Student: The target is alpha-amylase from Klebsiella, possibly a single domain of it: MGVQTLWFDHPNCIAFSRSGTDDDPGCVVIMSNGDEGEKTLTLGENYGNKRWRDFLGNREEIVETDGEGCATFTCNGGSVSVWVLEEVL

The starting binder is a nanobody: QVQLVESGGGLVQVGGSLRLSCVVSGSISDLDIMGWYRQAPGKRREMVADILGETFPVYAGSVKGRFTISRDNAKKTSYLQMNNVKPEDTGVYYCRLLDYGIYWGQGTQVTVSS

A model of the two together, with the target as the first chain:
Amino acid sequence: MGVQTLWFDHPNCIAFSRSGTDDDPGCVVIMSNGDEGEKTLTLGENYGNKRWRDFLGNREEIVETDGEGCATFTCNGGSVSVWVLEEVL
Amino acid sequence: QVQLVESGGGLVQVGGSLRLSCVVSGSISDLDIMGWYRQAPGKRREMVADILGETFPVYAGSVKGRFTISRDNAKKTSYLQMNNVKPEDTGVYYCRLLDYGIYWGQGTQVTVSS
């Protein structure tokens, strides 16, 4: 099992991340049941300087983590996005 | 291995109701998201509803107030109750599980007729 990290600090917008395993790539999940959601997360140096895409296709932009694995991930209001590394797509 | 099987699709009249079911076989973790997505011909697959656990649902604006997502974790089943359906609700409805992987069902056709 990969490591899960949770960001449940807002009643209408939540996020969690999972590190990858041999069989399952890691992801960052953002959900909002209100307005457009965003969460700034730090995923660690193993995820530094990476490009991320919304696997579900609900967002079109690319998110790029900095050298410490930090980026702002987003989702549409009333929606969910599952951000995965572009390189595993 | 994880598999998803949808049921309950079919023909429904405008203003009517339909209930879709999705049964998951295989192991599911403690933290997962089940959802329903739909695709009309010539359009992208779009989110209809997602639910984390049994208590945190998310709905697309176009269905909020008309559709209800729920789940029964003991049966590993999610439900989409579709009320007051409209022609624009026509499409193939896919069940989706987000666990340590992303799993899709085969889809079930919903056709709204006048």

Tutor: All structures and effects on binding here come from computational prediction, not measurement.

Student: Numbering the nanobody straight along its chain, what happens with isoleucine in place of Leu52, in CDR2, and alanine in place of Gly101, in CDR3?

Tutor: The starting design has no reliable placement on the target, so neither residue has known partners. Predicted binding is reduced. This candidate is not reliably placed either, leaving no contacts to explain the result.

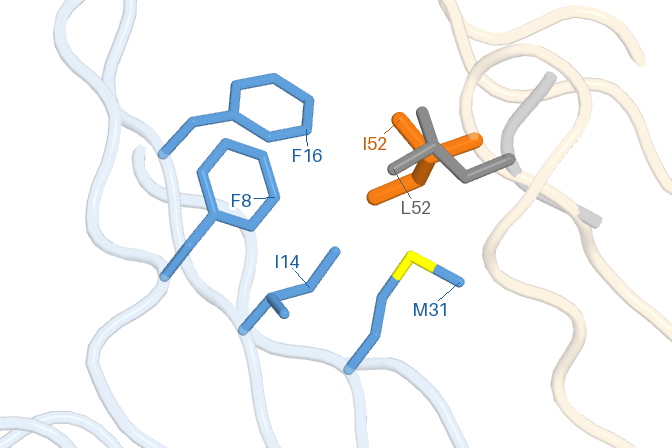
Isoleucine in place of Leu52 near target Phe8, Ile14, Phe16 and Met31, with the old side chain gray, the new one orange and target residues blue. Each close-up shows one of several predicted models, with close polar atoms joined by dashes; only those that persist from model to model count as bonds in the text.

Student: What about asparagine in place of Leu31, in CDR1?

Tutor: Leu31 also has no established partners. The replacement is computed to be unfavorable. Asparagine trades a hydrophobic side chain for a polar amide, but the docking remains too uncertain to say whether that is why.

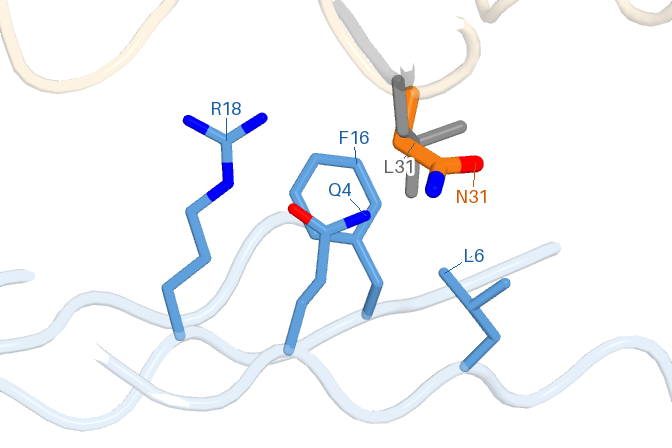
Asparagine in place of Leu31, with target Gln4, Leu6, Phe16 and Arg18.

Student: And valine in place of Ile33, in CDR1, with proline in place of Phe56, in CDR2?

Tutor: Neither original residue has contacts we can trust. Predicted binding is weaker, and the nanobody still does not settle. Both replacements remove hydrophobic bulk, and proline restricts the backbone, though the cause is unknown.

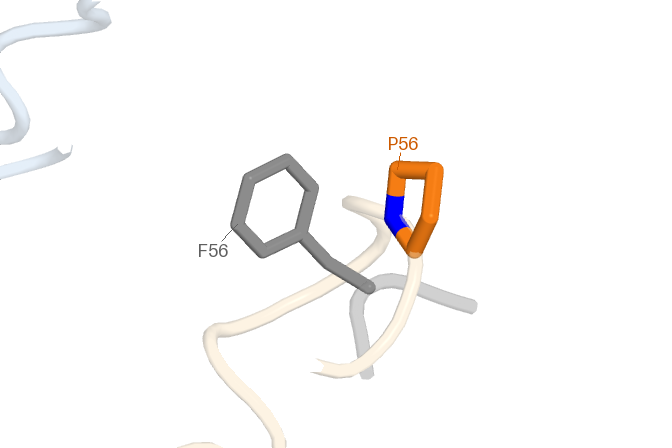
Proline in place of Phe56, with the old binder laid onto the new pose and no target residue close enough to draw.

Student: Suppose CDR2 has glutamine in place of Phe56 and serine in place of Val58?

Tutor: Their partners are likewise undefined. The pair is computed to be unfavorable. It makes the loop more polar, but again yields no dependable complex to interpret. The starting design remains the parent sequence.

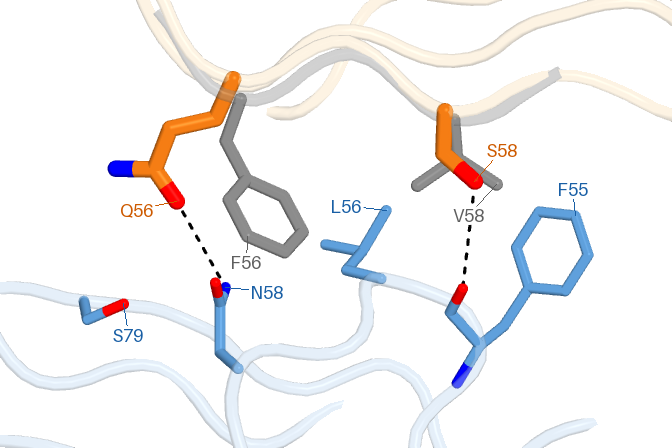
Glutamine in place of Phe56 and serine in place of Val58, with the old binder laid onto the new pose, near target Phe55, Leu56, Asn58 and Ser79.

Student: How does tyrosine in place of Leu98, in CDR3, fare?

Tutor: Leu98 has no defined contacts. Predicted binding is improved, and this candidate becomes the parent sequence. The nanobody now takes a definite position, with Tyr98 against the target's Cys27, Phe55 and Val82. A broad aromatic ring probably covers this hydrophobic patch better than leucine can.

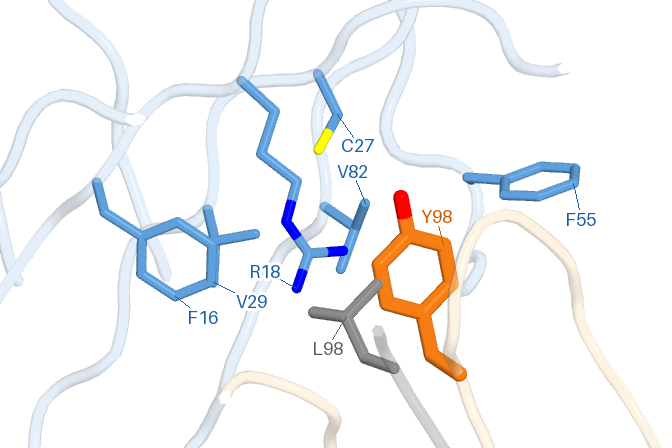
Tyrosine in place of Leu98, with target Cys27, Val29, Phe55 and Val82.

Student: What does methionine in place of Val58 do?

Tutor: In the parent sequence, Val58 rests on the target's Met31, Asn33, Gly78 and Ser79. Predicted binding is much weaker, and the placement becomes uncertain again. The longer, more flexible chain may be hard to accommodate with CDR2 as it stands. Valine stays.

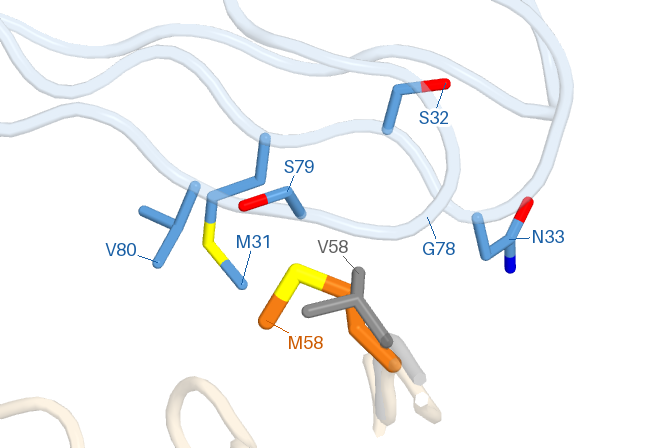
Methionine in place of Val58, with target Met31, Asn33, Gly78 and Ser79.

Student: And phenylalanine in place of Leu52 together with methionine in place of Val58?

Tutor: Leu52 lies against the target's Phe16 and Met31, and Val58 sits as just described. Predicted binding is greatly improved, so both replacements enter the parent sequence. Phe52 keeps leucine's partners and adds target Phe8 and Ile14, while Met58 keeps valine's and adds Ser32.

Elsewhere, the binder's Tyr100 gains a hydrogen bond to target Arg18, and its Ile33 moves from target Val29 to Val80. Binder Met47 and Asp50 leave target Ser79 and Val80, respectively. Since methionine alone is unfavorable, the new ring plausibly fills a hydrophobic patch and seats the loop so that methionine fits. Phe52 is not tested by itself, however.

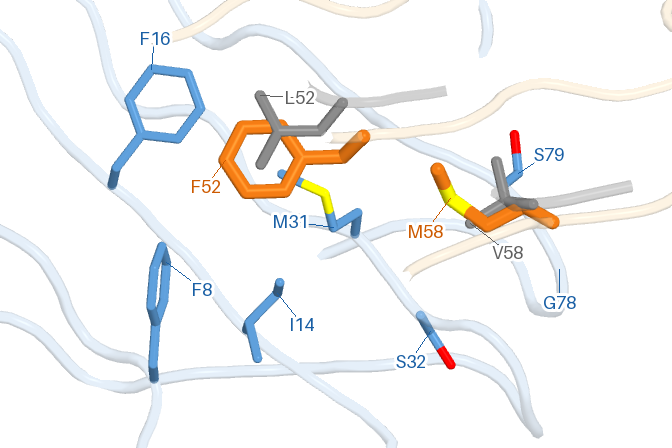
Phenylalanine in place of Leu52 and methionine in place of Val58, with target Phe8, Ile14, Phe16, Met31, Ser32 and Ser79.

Student: What about aspartate in place of Met58 and leucine in place of Tyr59, both in CDR2?

Tutor: Met58 covers target Met31 to Asn33, Gly78 and Ser79, whereas Tyr59 only grazes Gly78. The pair is computed to be strongly unfavorable, and no reliable arrangement survives. Burying a charge against this uncharged surface could be costly, though the loss of Tyr59 may contribute.

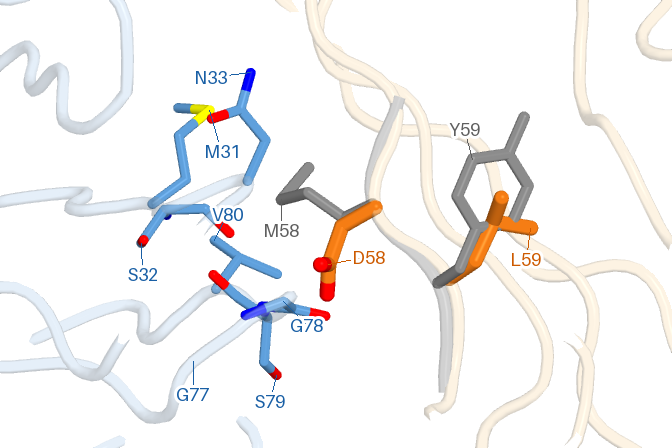
Aspartate in place of Met58 and leucine in place of Tyr59, laid onto the earlier design's pose, with target Met31, Asn33, Gly78 and Ser79.

Student: Does glycine in place of Asp99, in CDR3, matter?

Tutor: Asp99 makes only marginal contact with target Arg18. Predicted binding is sharply reduced, and the docking loses definition. So light a contact hardly explains that. Aspartate may help shape the loop between Tyr98 and Tyr100, or attract the arginine's positive charge.

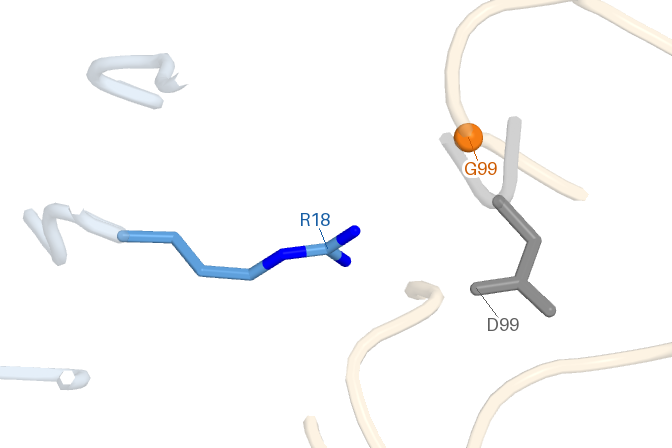
Glycine in place of Asp99, with target Arg18.

Student: Next, glutamate in place of Ser29, in CDR1, and phenylalanine in place of Tyr98?

Tutor: Ser29 hydrogen-bonds to target Arg18, and Tyr98 now lies on target Phe55 and Val82. Predicted binding is far weaker. Glu29 contacts target Met1 rather than Arg18, and Phe98 keeps Val82 but exchanges Phe55 for target Val29. Either the lost hydrogen bond or the altered ring packing could be responsible.

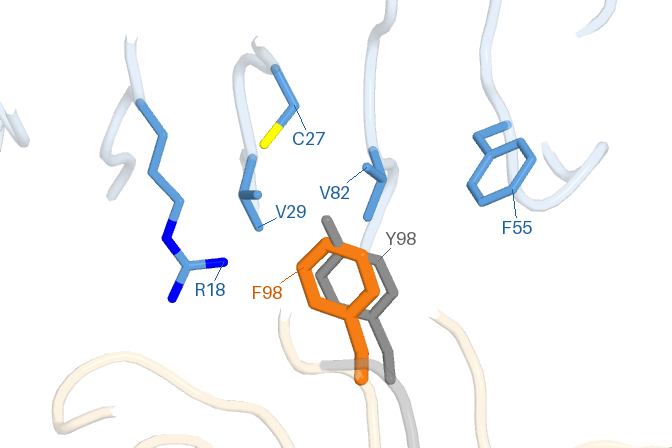
Phenylalanine in place of Tyr98, with target Val29, Phe55 and Val82.

Student: What of leucine in place of Met58 with tryptophan in place of Arg96, in CDR3?

Tutor: Met58 occupies its site around target Met31 and Ser79, while Arg96 just brushes target Leu56. This combination is computed to be highly unfavorable, with no trustworthy placement. Branched leucine may fit less readily than methionine, or the bulky tryptophan may crowd CDR3.

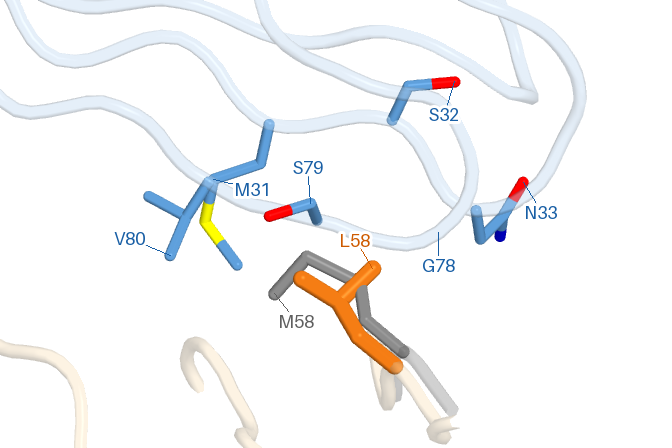
Leucine in place of Met58, with target Met31, Ser32, Asn33 and Ser79.

Student: And leucine in place of Gly53, in CDR2, plus leucine in place of Ile102, in CDR3?

Tutor: Gly53 has no consistent partner, and Ile102 sits against target Phe55 and Leu56. Predicted binding is stronger, and the parent sequence takes both. Leu53 reaches target Phe8, while Leu102 keeps isoleucine's partners. Extra hydrophobic cover on Phe8 is a plausible reason, but a better fit at 102 could matter too.

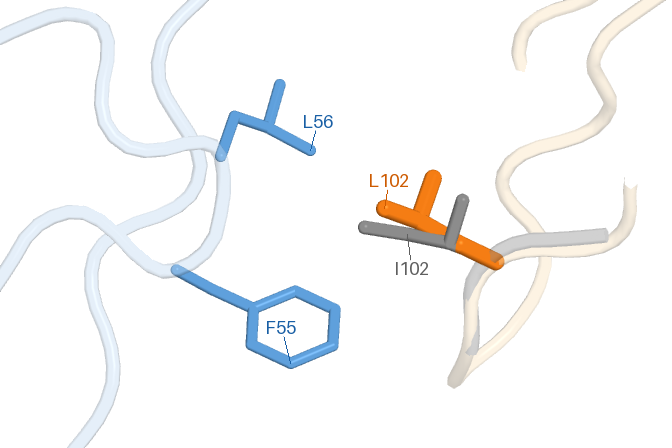
Leucine in place of Ile102, with target Phe55 and Leu56.

Student: What happens with leucine in place of Phe52 and isoleucine in place of Met58?

Tutor: Phe52 contacts target Phe8, Ile14, Phe16 and Met31, and Met58 spans Met31 to Asn33, Gly78 and Ser79. Predicted binding is reduced. Leu52 retains the same partners, Ile58 exchanges target Ser32 for Val80, and the binder's Ile33 shifts from Val80 to Met31. With contacts so similar, the difference may lie in how snugly the side chains fill these sites.

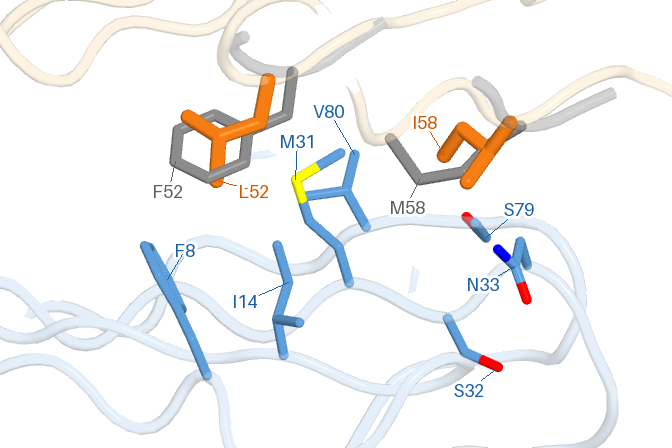
Leucine in place of Phe52 and isoleucine in place of Met58, with target Phe8, Ile14, Met31, Ser32 and Val80.

Student: How about threonine in place of Asp99 and tryptophan in place of Tyr100, in CDR3?

Tutor: Asp99 skims target Arg18, while Tyr100 hydrogen-bonds to it and lies against both it and Asp24. The candidate is computed to be unfavorable. Thr99 still skims Arg18. Trp100 rests on Arg18 and Met1, without the hydrogen bond or Asp24, and binder Leu31 loses target Leu6. Tyrosine probably suits this charged spot better, though removing the aspartate may also count.

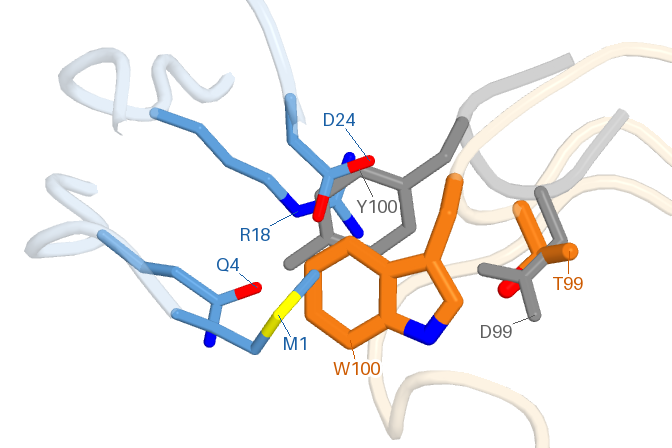
Threonine in place of Asp99 and tryptophan in place of Tyr100, with target Met1, Arg18 and Asp24.

Student: And isoleucine in place of Phe56 with glutamate in place of Asp99?

Tutor: Phe56 nestles among target Asn12, Ile14, Met31, Ser32 and Asn33, and Asp99 is at the edge of Arg18. Predicted binding is much weaker, and the complex becomes ill-defined. Isoleucine may underfill the ring's site, while glutamate keeps the charge but carries it farther out. Their effects cannot be separated.

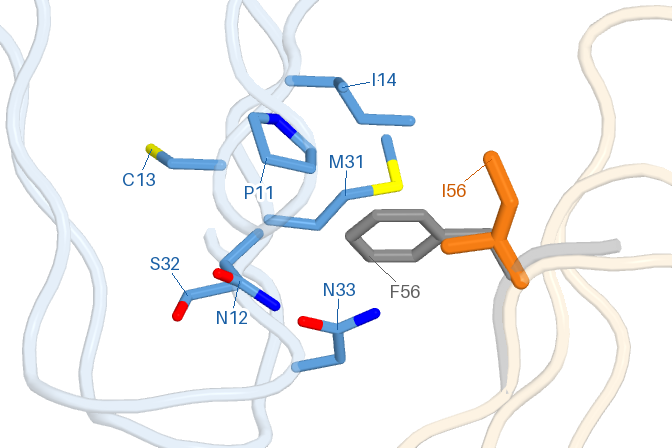
Isoleucine in place of Phe56, laid onto the earlier design's pose, with target Asn12, Ile14, Met31 and Asn33.

Student: What about alanine in place of Ser29 and glycine in place of Leu102?

Tutor: Ser29 has its hydrogen bond to target Arg18, and Leu102 leans on target Phe55 and Leu56. Predicted binding is greatly reduced, with no settled position. Alanine lacks the hydroxyl and glycine has no side chain, so the candidate likely loses support in both loops.

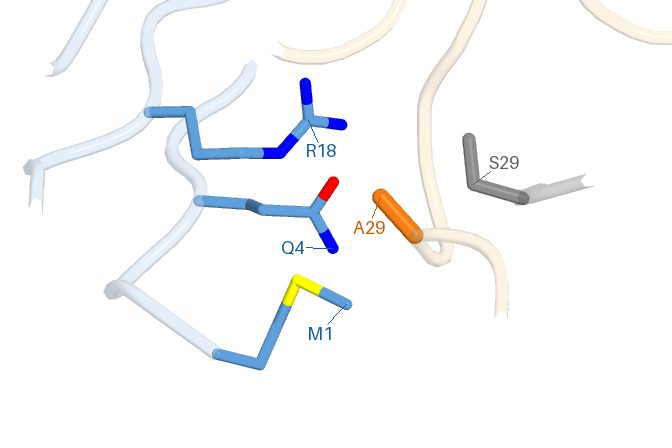
Alanine in place of Ser29, with target Met1, Gln4 and Arg18.

Student: Then tyrosine in place of Phe56 and alanine in place of Arg96?

Tutor: Phe56 fills its site beside target Ile14 and Met31, and Arg96 now rests against target Leu56. Together the replacements are computed to be very unfavorable, and the docking is again unreliable. There may be no room for the added hydroxyl, or Leu56 may lose useful cover from arginine's long chain.

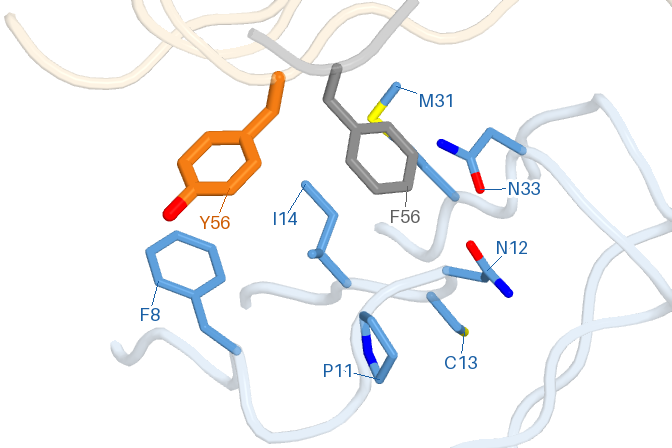
Tyrosine in place of Phe56, with target Asn12, Ile14, Met31 and Asn33.

Student: How do aspartate in place of Ser29 and leucine in place of Tyr98 fare?

Tutor: Ser29 bonds to target Arg18, and Tyr98 covers target Phe55 and Val82. Predicted binding is far weaker. Asp29 merely grazes target Met1, and Leu98 keeps Val82 but trades Phe55 for Leu56. Binder Leu31 also loses target Leu6, and Tyr100 loses its hydrogen bond to Arg18. This suggests that an acid at 29 does not substitute for serine, although leucine at 98 is already less favorable than tyrosine on its own.

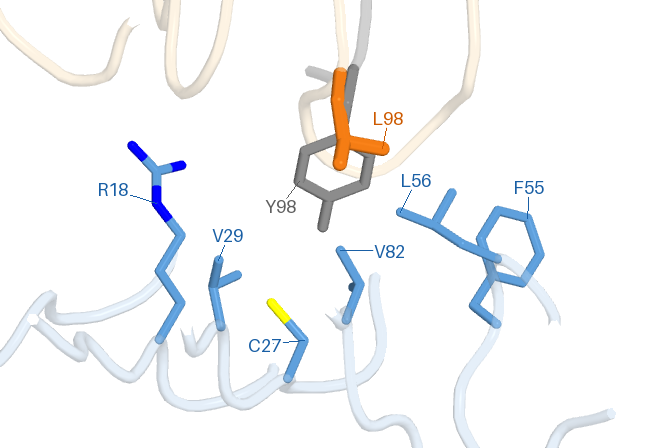
Leucine in place of Tyr98, with target Phe55, Leu56 and Val82.

Student: And valine in place of Met58 with isoleucine in place of Leu102?

Tutor: Met58 lies across target Met31 to Asn33, Gly78 and Ser79, and Leu102 against Phe55 and Leu56. Predicted binding is heavily reduced. Both new residues keep those partners. However, binder Ile33 moves from target Val80 to Met31, Asp50 picks up Val80, and Phe56 loses target Ser32. These small shifts do not clearly explain so large a drop, though branching near the backbone may subtly worsen the fit.

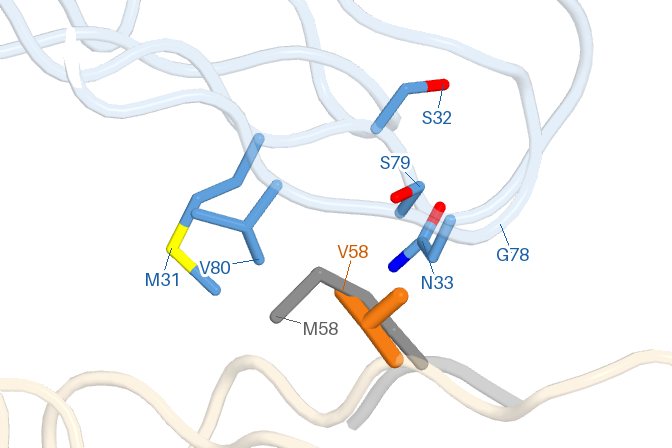
Valine in place of Met58, with target Met31, Ser32, Asn33, Gly78 and Ser79.

Student: Which candidate is best overall?

Tutor: The one carrying Phe52, Leu53, Met58, Tyr98 and Leu102. Its predicted binding is far stronger than the starting design's, and its interface is modelled with confidence: QVQLVESGGGLVQVGGSLRLSCVVSGSISDLDIMGWYRQAPGKRREMVADIFLETFPMYAGSVKGRFTISRDNAKKTSYLQMNNVKPEDTGVYYCRLYDYGLYWGQGTQVTVSS

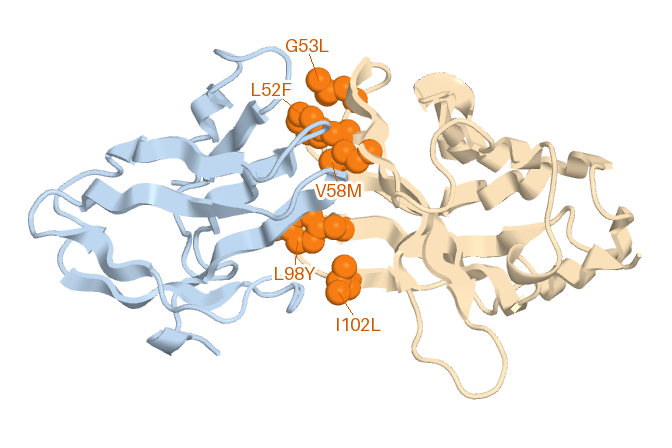
The whole final complex, with the target pale blue, the binder pale orange and side chains that differ from the start as orange spheres.

Student: So what does this target want from a binder?

Tutor: The predictions favor hydrophobic cover on two patches, with hydrogen bonds alongside. In CDR2, that means phenylalanines at 52 and 56 and leucine at 53, over the target's Phe8, Ile14, Phe16 and Met31. Flexible methionine at 58 is favored near target Ser32 and Ser79, but only in the company of Phe52. In CDR3, Tyr98, Leu102 and Arg96 cover the patch formed by target Phe55, Leu56 and Val82, with tyrosine at 98 the clearest single gain.

Target Arg18 takes hydrogen bonds from Ser29, Tyr100 and the backbone of Leu31. The binder's Leu31 also lies on target Gln4, Leu6 and Phe16, its Asp30 bonds to Gln4, and its Ile33 rests on Val80.

The predictions argue against glycine at 99, despite aspartate's faint contact. More tentatively, because these replacements come in pairs, they disfavor acidic residues at 29 or 58, branched side chains at 58 beside Phe52, tryptophan at 100, and giving up Phe56, Arg96 or Leu102.